# Nanobody replacements against a plant gamma-soluble NSF attachment protein

The target is gamma-soluble NSF attachment protein from Mesangiospermae.

Target sequence: MPDHQIAAMEPDPIAVGASSSPARASELYRECGRPQPASDALAKGASALEEKSPEEAIKMYDEACSVLEEDGKEQMAFDLYHAAAALYIKMVKYSDAGALFLRLGSAADKCNAINSQCKAYLSAIIIYLYTHDF

Starting nanobody, numbered sequentially rather than by an antibody scheme: QVQLVESGGGLVQAGGSLRLSCAASGFTDSIRSMRWYRQAPGKEREWVAAIRLDGDYTYYADSVKGRFTISRDNAKNTVYLQMNSLKPEDTAVYYCNVLISIFLPGRADYWGQGTQVTVSA

All structures and binding outcomes reported here are computed rather than measured.

## 1. F103H

The CDR3 replacement F103H is predicted to destabilize the complex relative to the starting design, which remains the baseline. Binder F103 lies against target Y61, D62, C65, L80, Y81, A84 and L100, and its backbone hydrogen bonds to D62 and Y88. The mutant cannot be placed reliably on the target. Histidine is probably too polar for this largely hydrophobic patch.

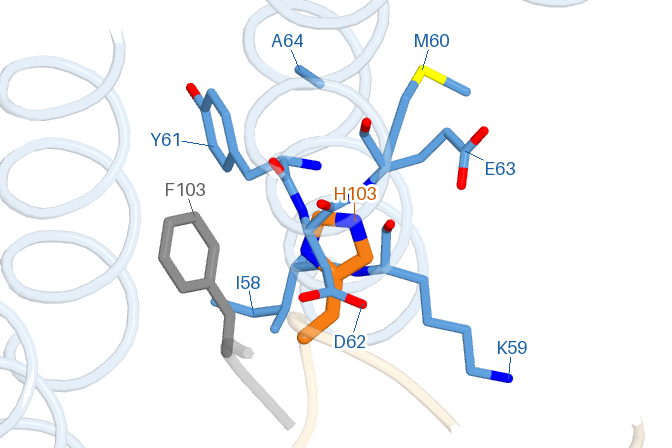
F103H overlaid on the baseline pose near target I58, Y61 and D62, with the old side chain gray, the new one orange and target residues blue. The close-ups each come from a single predicted structure, whose polar contacts are dashed; a bond that most other predictions lack is treated as absent in the text.

## 2. F103K and L104I

With F103K and L104I in CDR3, computed binding goes down, and neither is kept. Binder L104 originally rests against target K59, but the mutant's contacts are uncertain. Lysine would bring a charge into the patch that holds the phenyl ring, a plausible cost, although L104I may also contribute.

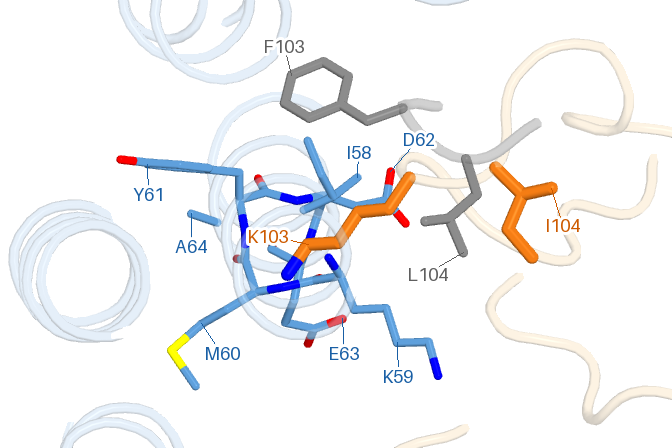
F103K and L104I overlaid on the baseline pose beside target I58, K59, Y61 and D62.

## 3. Y57E and F103M

Pairing Y57E in CDR2 with F103M gives a mutant that is inferior by the score, so the baseline stands. Binder Y57 leans on target R30. Glutamate could in principle pair with that arginine, and methionine preserves hydrophobic character at 103, but both replacements remove an aromatic surface. No dependable binding mode emerges to show which matters.

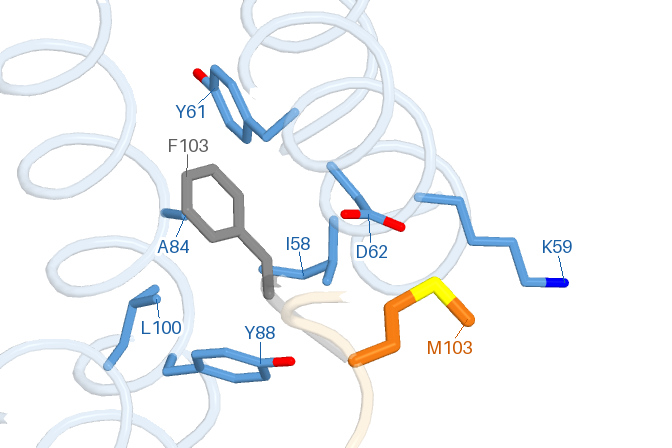
F103M among target Y61, D62, A84, Y88 and L100.

## 4. D54N and Y57Q

The CDR2 replacements D54N and Y57Q are predicted to destabilize the complex and are discarded. Binder D54 has no persistent target contact, whereas Y57 touches target R30. Losing the tyrosine ring is the more direct explanation, but the mutant's position is unresolved, and D54 could help shape the loop.

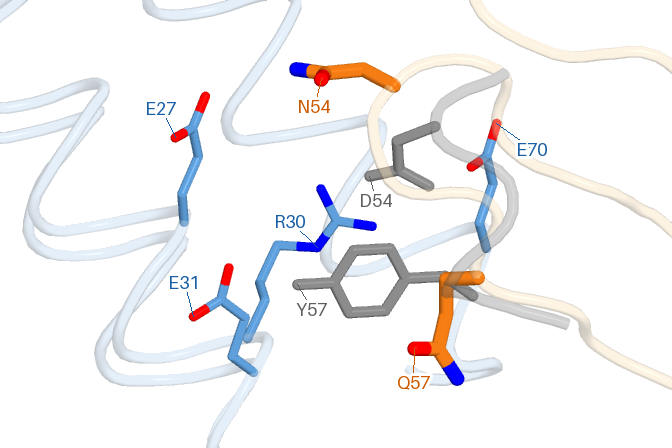
Y57Q and D54N with target E27, R30, E31 and E70.

## 5. R32K, R52G, Y59E and F103W

Computed binding falls sharply when R32K, R52G, Y59E and F103W are combined, leaving the baseline unchanged. Binder R32 in CDR1 forms salt bridges with target D62 and E63. In CDR2, R52 pairs with target E63 and E70, and Y59 hydrogen bonds to E70.

The mutant has no credible placement. Glycine removes a positive charge facing this acidic helix, and glutamate adds a negative one, so poorer charge matching is a likely cause. The shorter lysine and bulkier tryptophan may add to the loss.

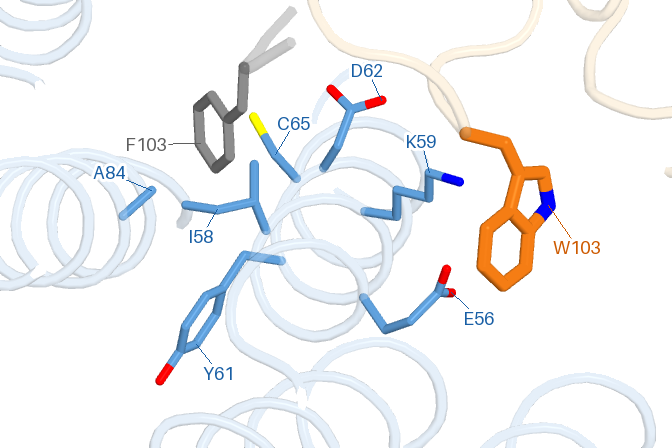
F103W overlaid on the baseline pose near target I58, Y61, D62, C65 and A84.

## 6. D29S

D29S in CDR1 leaves computed binding essentially unchanged and is not adopted here. Neither aspartate nor serine makes a lasting contact with the target, suggesting that the charge at this position matters little.

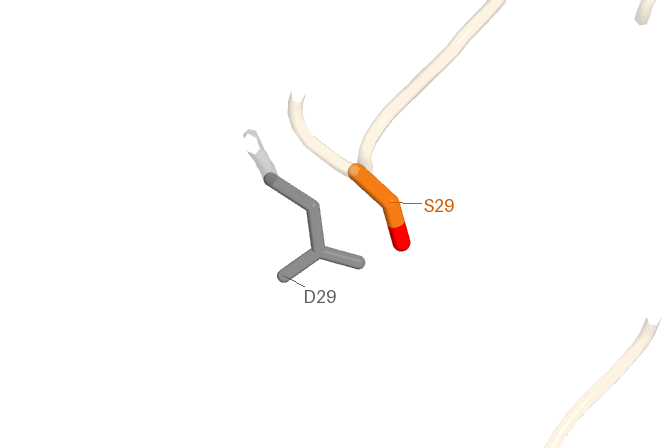
D29S, with no target residue close enough to be drawn.

## 7. R32L, R52K, D54P and Y57I

The mutant carrying R32L, R52K, D54P and Y57I is far inferior by the score and is dropped. Its contacts cannot be assigned. Leucine cannot reproduce the salt bridges from binder R32 to target D62 and E63, while lysine at 52 keeps the charge but offers fewer hydrogen bond donors. Proline may also distort CDR2, and isoleucine removes the ring beside target R30.

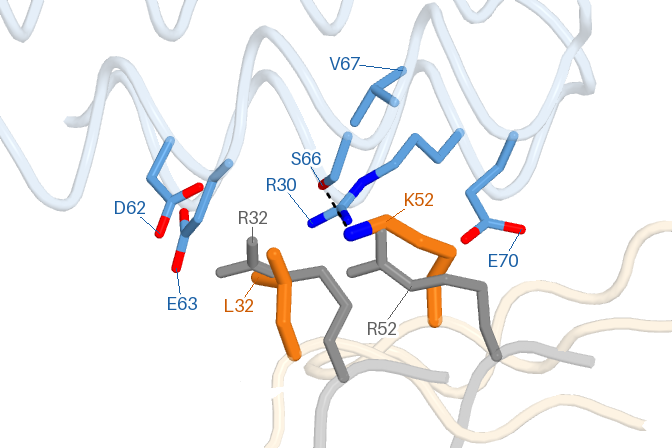
R52K and R32L facing target D62, E63, S66 and E70.

## 8. D29F, L53S, F103L and L104V

Together, D29F, L53S, F103L and L104V are predicted to destabilize the complex strongly, and the starting design stays the baseline. Binder D29 and L53 have no regular target contacts, while F103 fills the patch around target Y61 and L104 meets target K59. With no trustworthy arrangement for the mutant, this result alone cannot locate the cause.

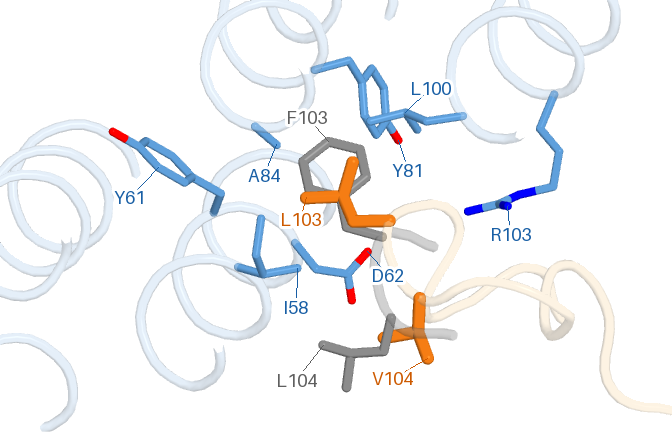
F103L and L104V near target I58, Y61, D62, Y81 and L100.

## 9. F103L and L104V

With only F103L and L104V, computed binding goes up greatly, and this mutant becomes the baseline. Binder L103 now lies against target I58, K59 and D62, while V104 has no sustained contact. The nanobody shifts: its S33 meets target E70, and its R35 gains a salt bridge to target E74 and a hydrogen bond to the E69 backbone. Backbone hydrogen bonds from binder I102 and G106 to target R103 are lost.

The smaller side chains may let the nanobody settle more favorably along the acidic helix, though neither can be credited alone. Mutant 8 contains the same pair, so its predicted loss traces to D29F, L53S or both, perhaps through loop conformation.

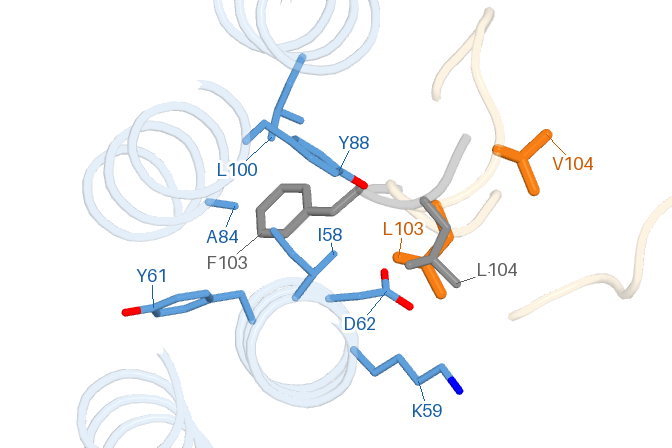
F103L and L104V beside target I58, K59, Y61 and D62.

## 10. R52F, L99H, S101D and L103R

R52F, L99H, S101D and L103R make the mutant much inferior to the new baseline by the score, and none is retained. In baseline CDR3, L99 contacts target E69, and S101 hydrogen bonds to target D62. The mutant's orientation is undetermined, but aspartate at 101 would be expected to repel D62. Phenylalanine also removes the salt bridges of binder R52, and histidine and arginine put polar groups in place of two contacting leucines.

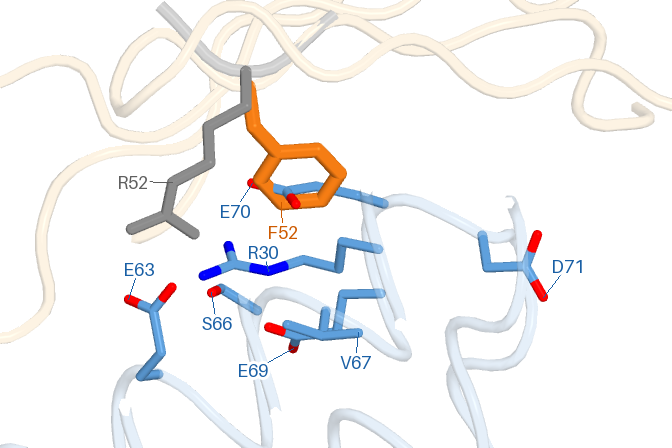
R52F overlaid on the baseline pose near target R30, E63, S66 and E70.

## 11. I100F

I100F in CDR3 is predicted to stabilize the complex and joins the baseline. Both the old and new residues hydrogen bond to target R103 through their backbone. Elsewhere, binder Y59 gains contact with target R30. The phenyl ring has no evident target partner, so the contacts do not readily explain the gain; it may support the CDR3 conformation.

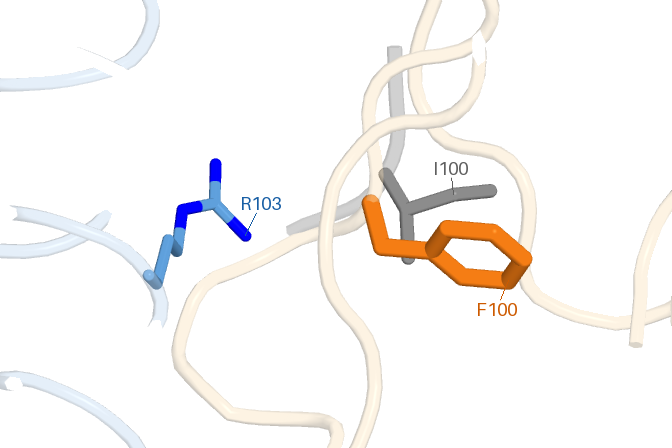
I100F beside target R103.

## 12. S33N, R52K, Y59I and L103Y

Computed binding drops steeply with S33N, R52K, Y59I and L103Y, so mutant 11 remains the baseline. Binder S33, R52 and Y59 all converge on target E70, and L103 touches target D62. No convincing complex is obtained. Changing three partners of E70 at once probably disrupts the fit around it, and tyrosine returns a bulky ring to position 103.

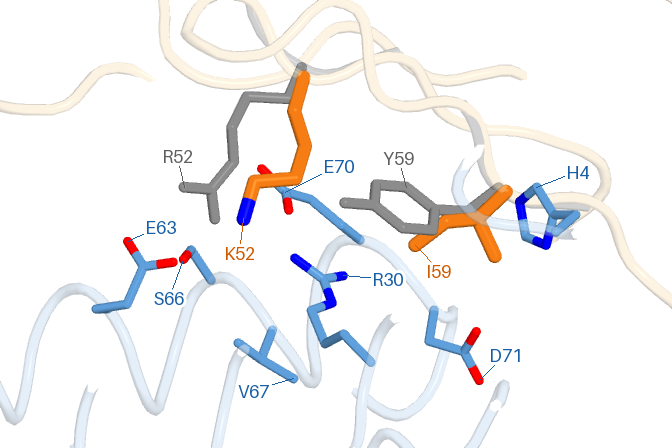
R52K and Y59I overlaid on the baseline pose near target R30, E63, E70 and D71.

## 13. S33N and R52Y

S33N with R52Y is predicted to destabilize the complex severely, and the pair is rejected. The new contacts are unclear. Tyrosine would relieve the close approach of binder R52 to the like-charged target R30, but it cannot form the salt bridges to E63 and E70, which appear to outweigh that repulsion. Asparagine may also fit poorly where binder S33 hydrogen bonds to E70.

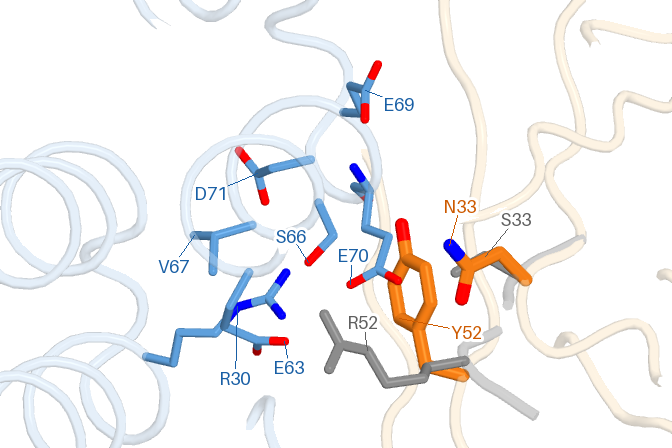
R52Y and S33N overlaid on the baseline pose beside target R30, E63, S66 and E70.

## 14. R32L and L53S

By the score, the R32L and L53S mutant is far inferior, and the baseline holds. Binder R32 forms a salt bridge with target D62 and hydrogen bonds to its backbone and to S66, whereas leucine only grazes S66 and E70. Binder S33, W47 and A50 lose contacts with E70. Binder R35 comes close to the like-charged target K110, and a new salt bridge from binder R45 to target D109 evidently does not compensate.

Removing the arginine is the likeliest cause. Position 53 stays off the target, but L53S also occurs in mutant 8 and could act indirectly.

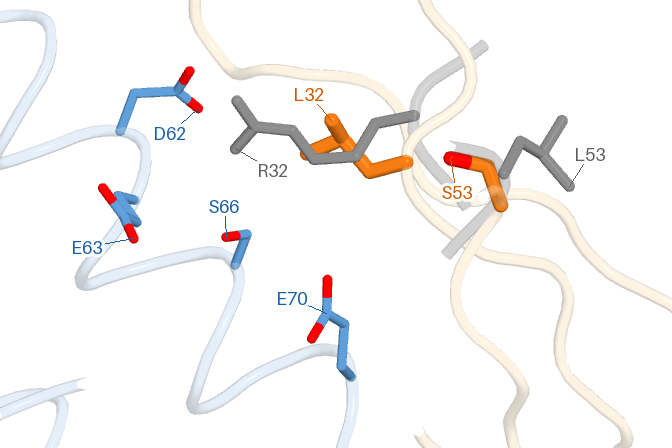
R32L and L53S with target D62, E63, S66 and E70.

## 15. R32Q, R35Y, T58D and I102R

Combining R32Q, R35Y, T58D and I102R sends computed binding far down, and none is carried forward. Although the mutant's placement is uncertain, its sequence rules out the salt bridges from binder R32 and R35 to target D62 and E74. Binder I102 lies against target L100 and R103, where an arginine would probably meet a hydrophobic surface and a like charge. Binder T58 has no consistent contact to lose.

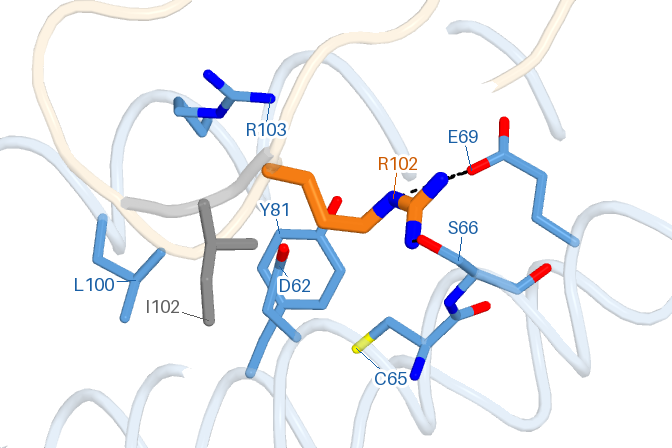
I102R among target D62, C65, Y81, L100 and R103.

## 16. D29S, D56S, R107P and A108G

The replacements D29S, D56S, R107P and A108G are predicted to stabilize the complex, and all enter the baseline. Binder positions 29 and 56 remain off the target, while P107 and G108 only brush target R103, with P107 also near S106. Binder Y57 gains contact with target R30, and Y59 trades R30 for contact with target P35 and a hydrogen bond to E70. Binder R52 loses its hydrogen bond to target S66.

Removing two aspartates may suit the acidic surface, and R107P removes a positive charge near target R103 while possibly reshaping CDR3. No replacement can be singled out, and D29S alone is neutral in the starting design.

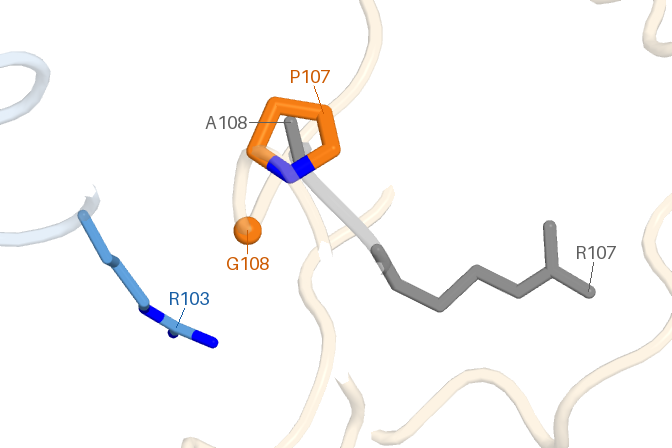
R107P and A108G near target R103, with the earlier binder overlaid on the mutant's pose.

## Final design and target preferences

Mutant 16 is the best design overall, far superior to the start by the score and with a confidently modelled interface. It carries D29S, D56S, I100F, F103L, L104V, R107P and A108G.

Final sequence: QVQLVESGGGLVQAGGSLRLSCAASGFTSSIRSMRWYRQAPGKEREWVAAIRLDGSYTYYADSVKGRFTISRDNAKNTVYLQMNSLKPEDTAVYYCNVLFSILVPGPGDYWGQGTQVTVSA

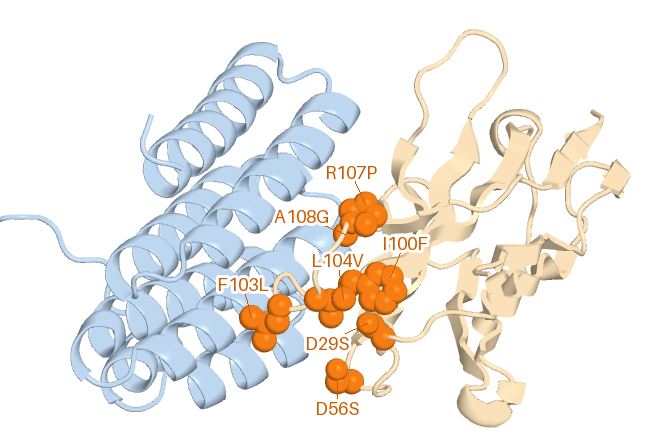
The final complex, with the target pale blue, the binder pale orange and side chains that differ from the start as orange spheres.

The predictions favor a binder that matches the target's acidic helical face with arginines: R32 for target D62 and E63, R52 for E63 and E70, and R35 for E74. Target E70 is surrounded by binder S33, W47, A50, R52 and Y59, a mix of hydrogen bond donors and packing surfaces. Binder Y57 supplies a ring against target R30.

In CDR3, the modelled interface uses a small hydrogen bond donor at 101 for target D62 and a hydrophobic I102 against target C65, Y81 and L100. The backbones of binder F100 and S101 engage target R103, and binder D109 pairs with target K110. Phenylalanine is favored over isoleucine at 100, as is the compact L103 and V104 pair over the original residues.

The predictions argue against replacing the three arginines, adding acidic residues opposite target D62 or E70, and placing polar or charged side chains at binder 102 or 103. Apart from F103H, that evidence comes from combined replacements, so it supports the overall pattern more firmly than any single position.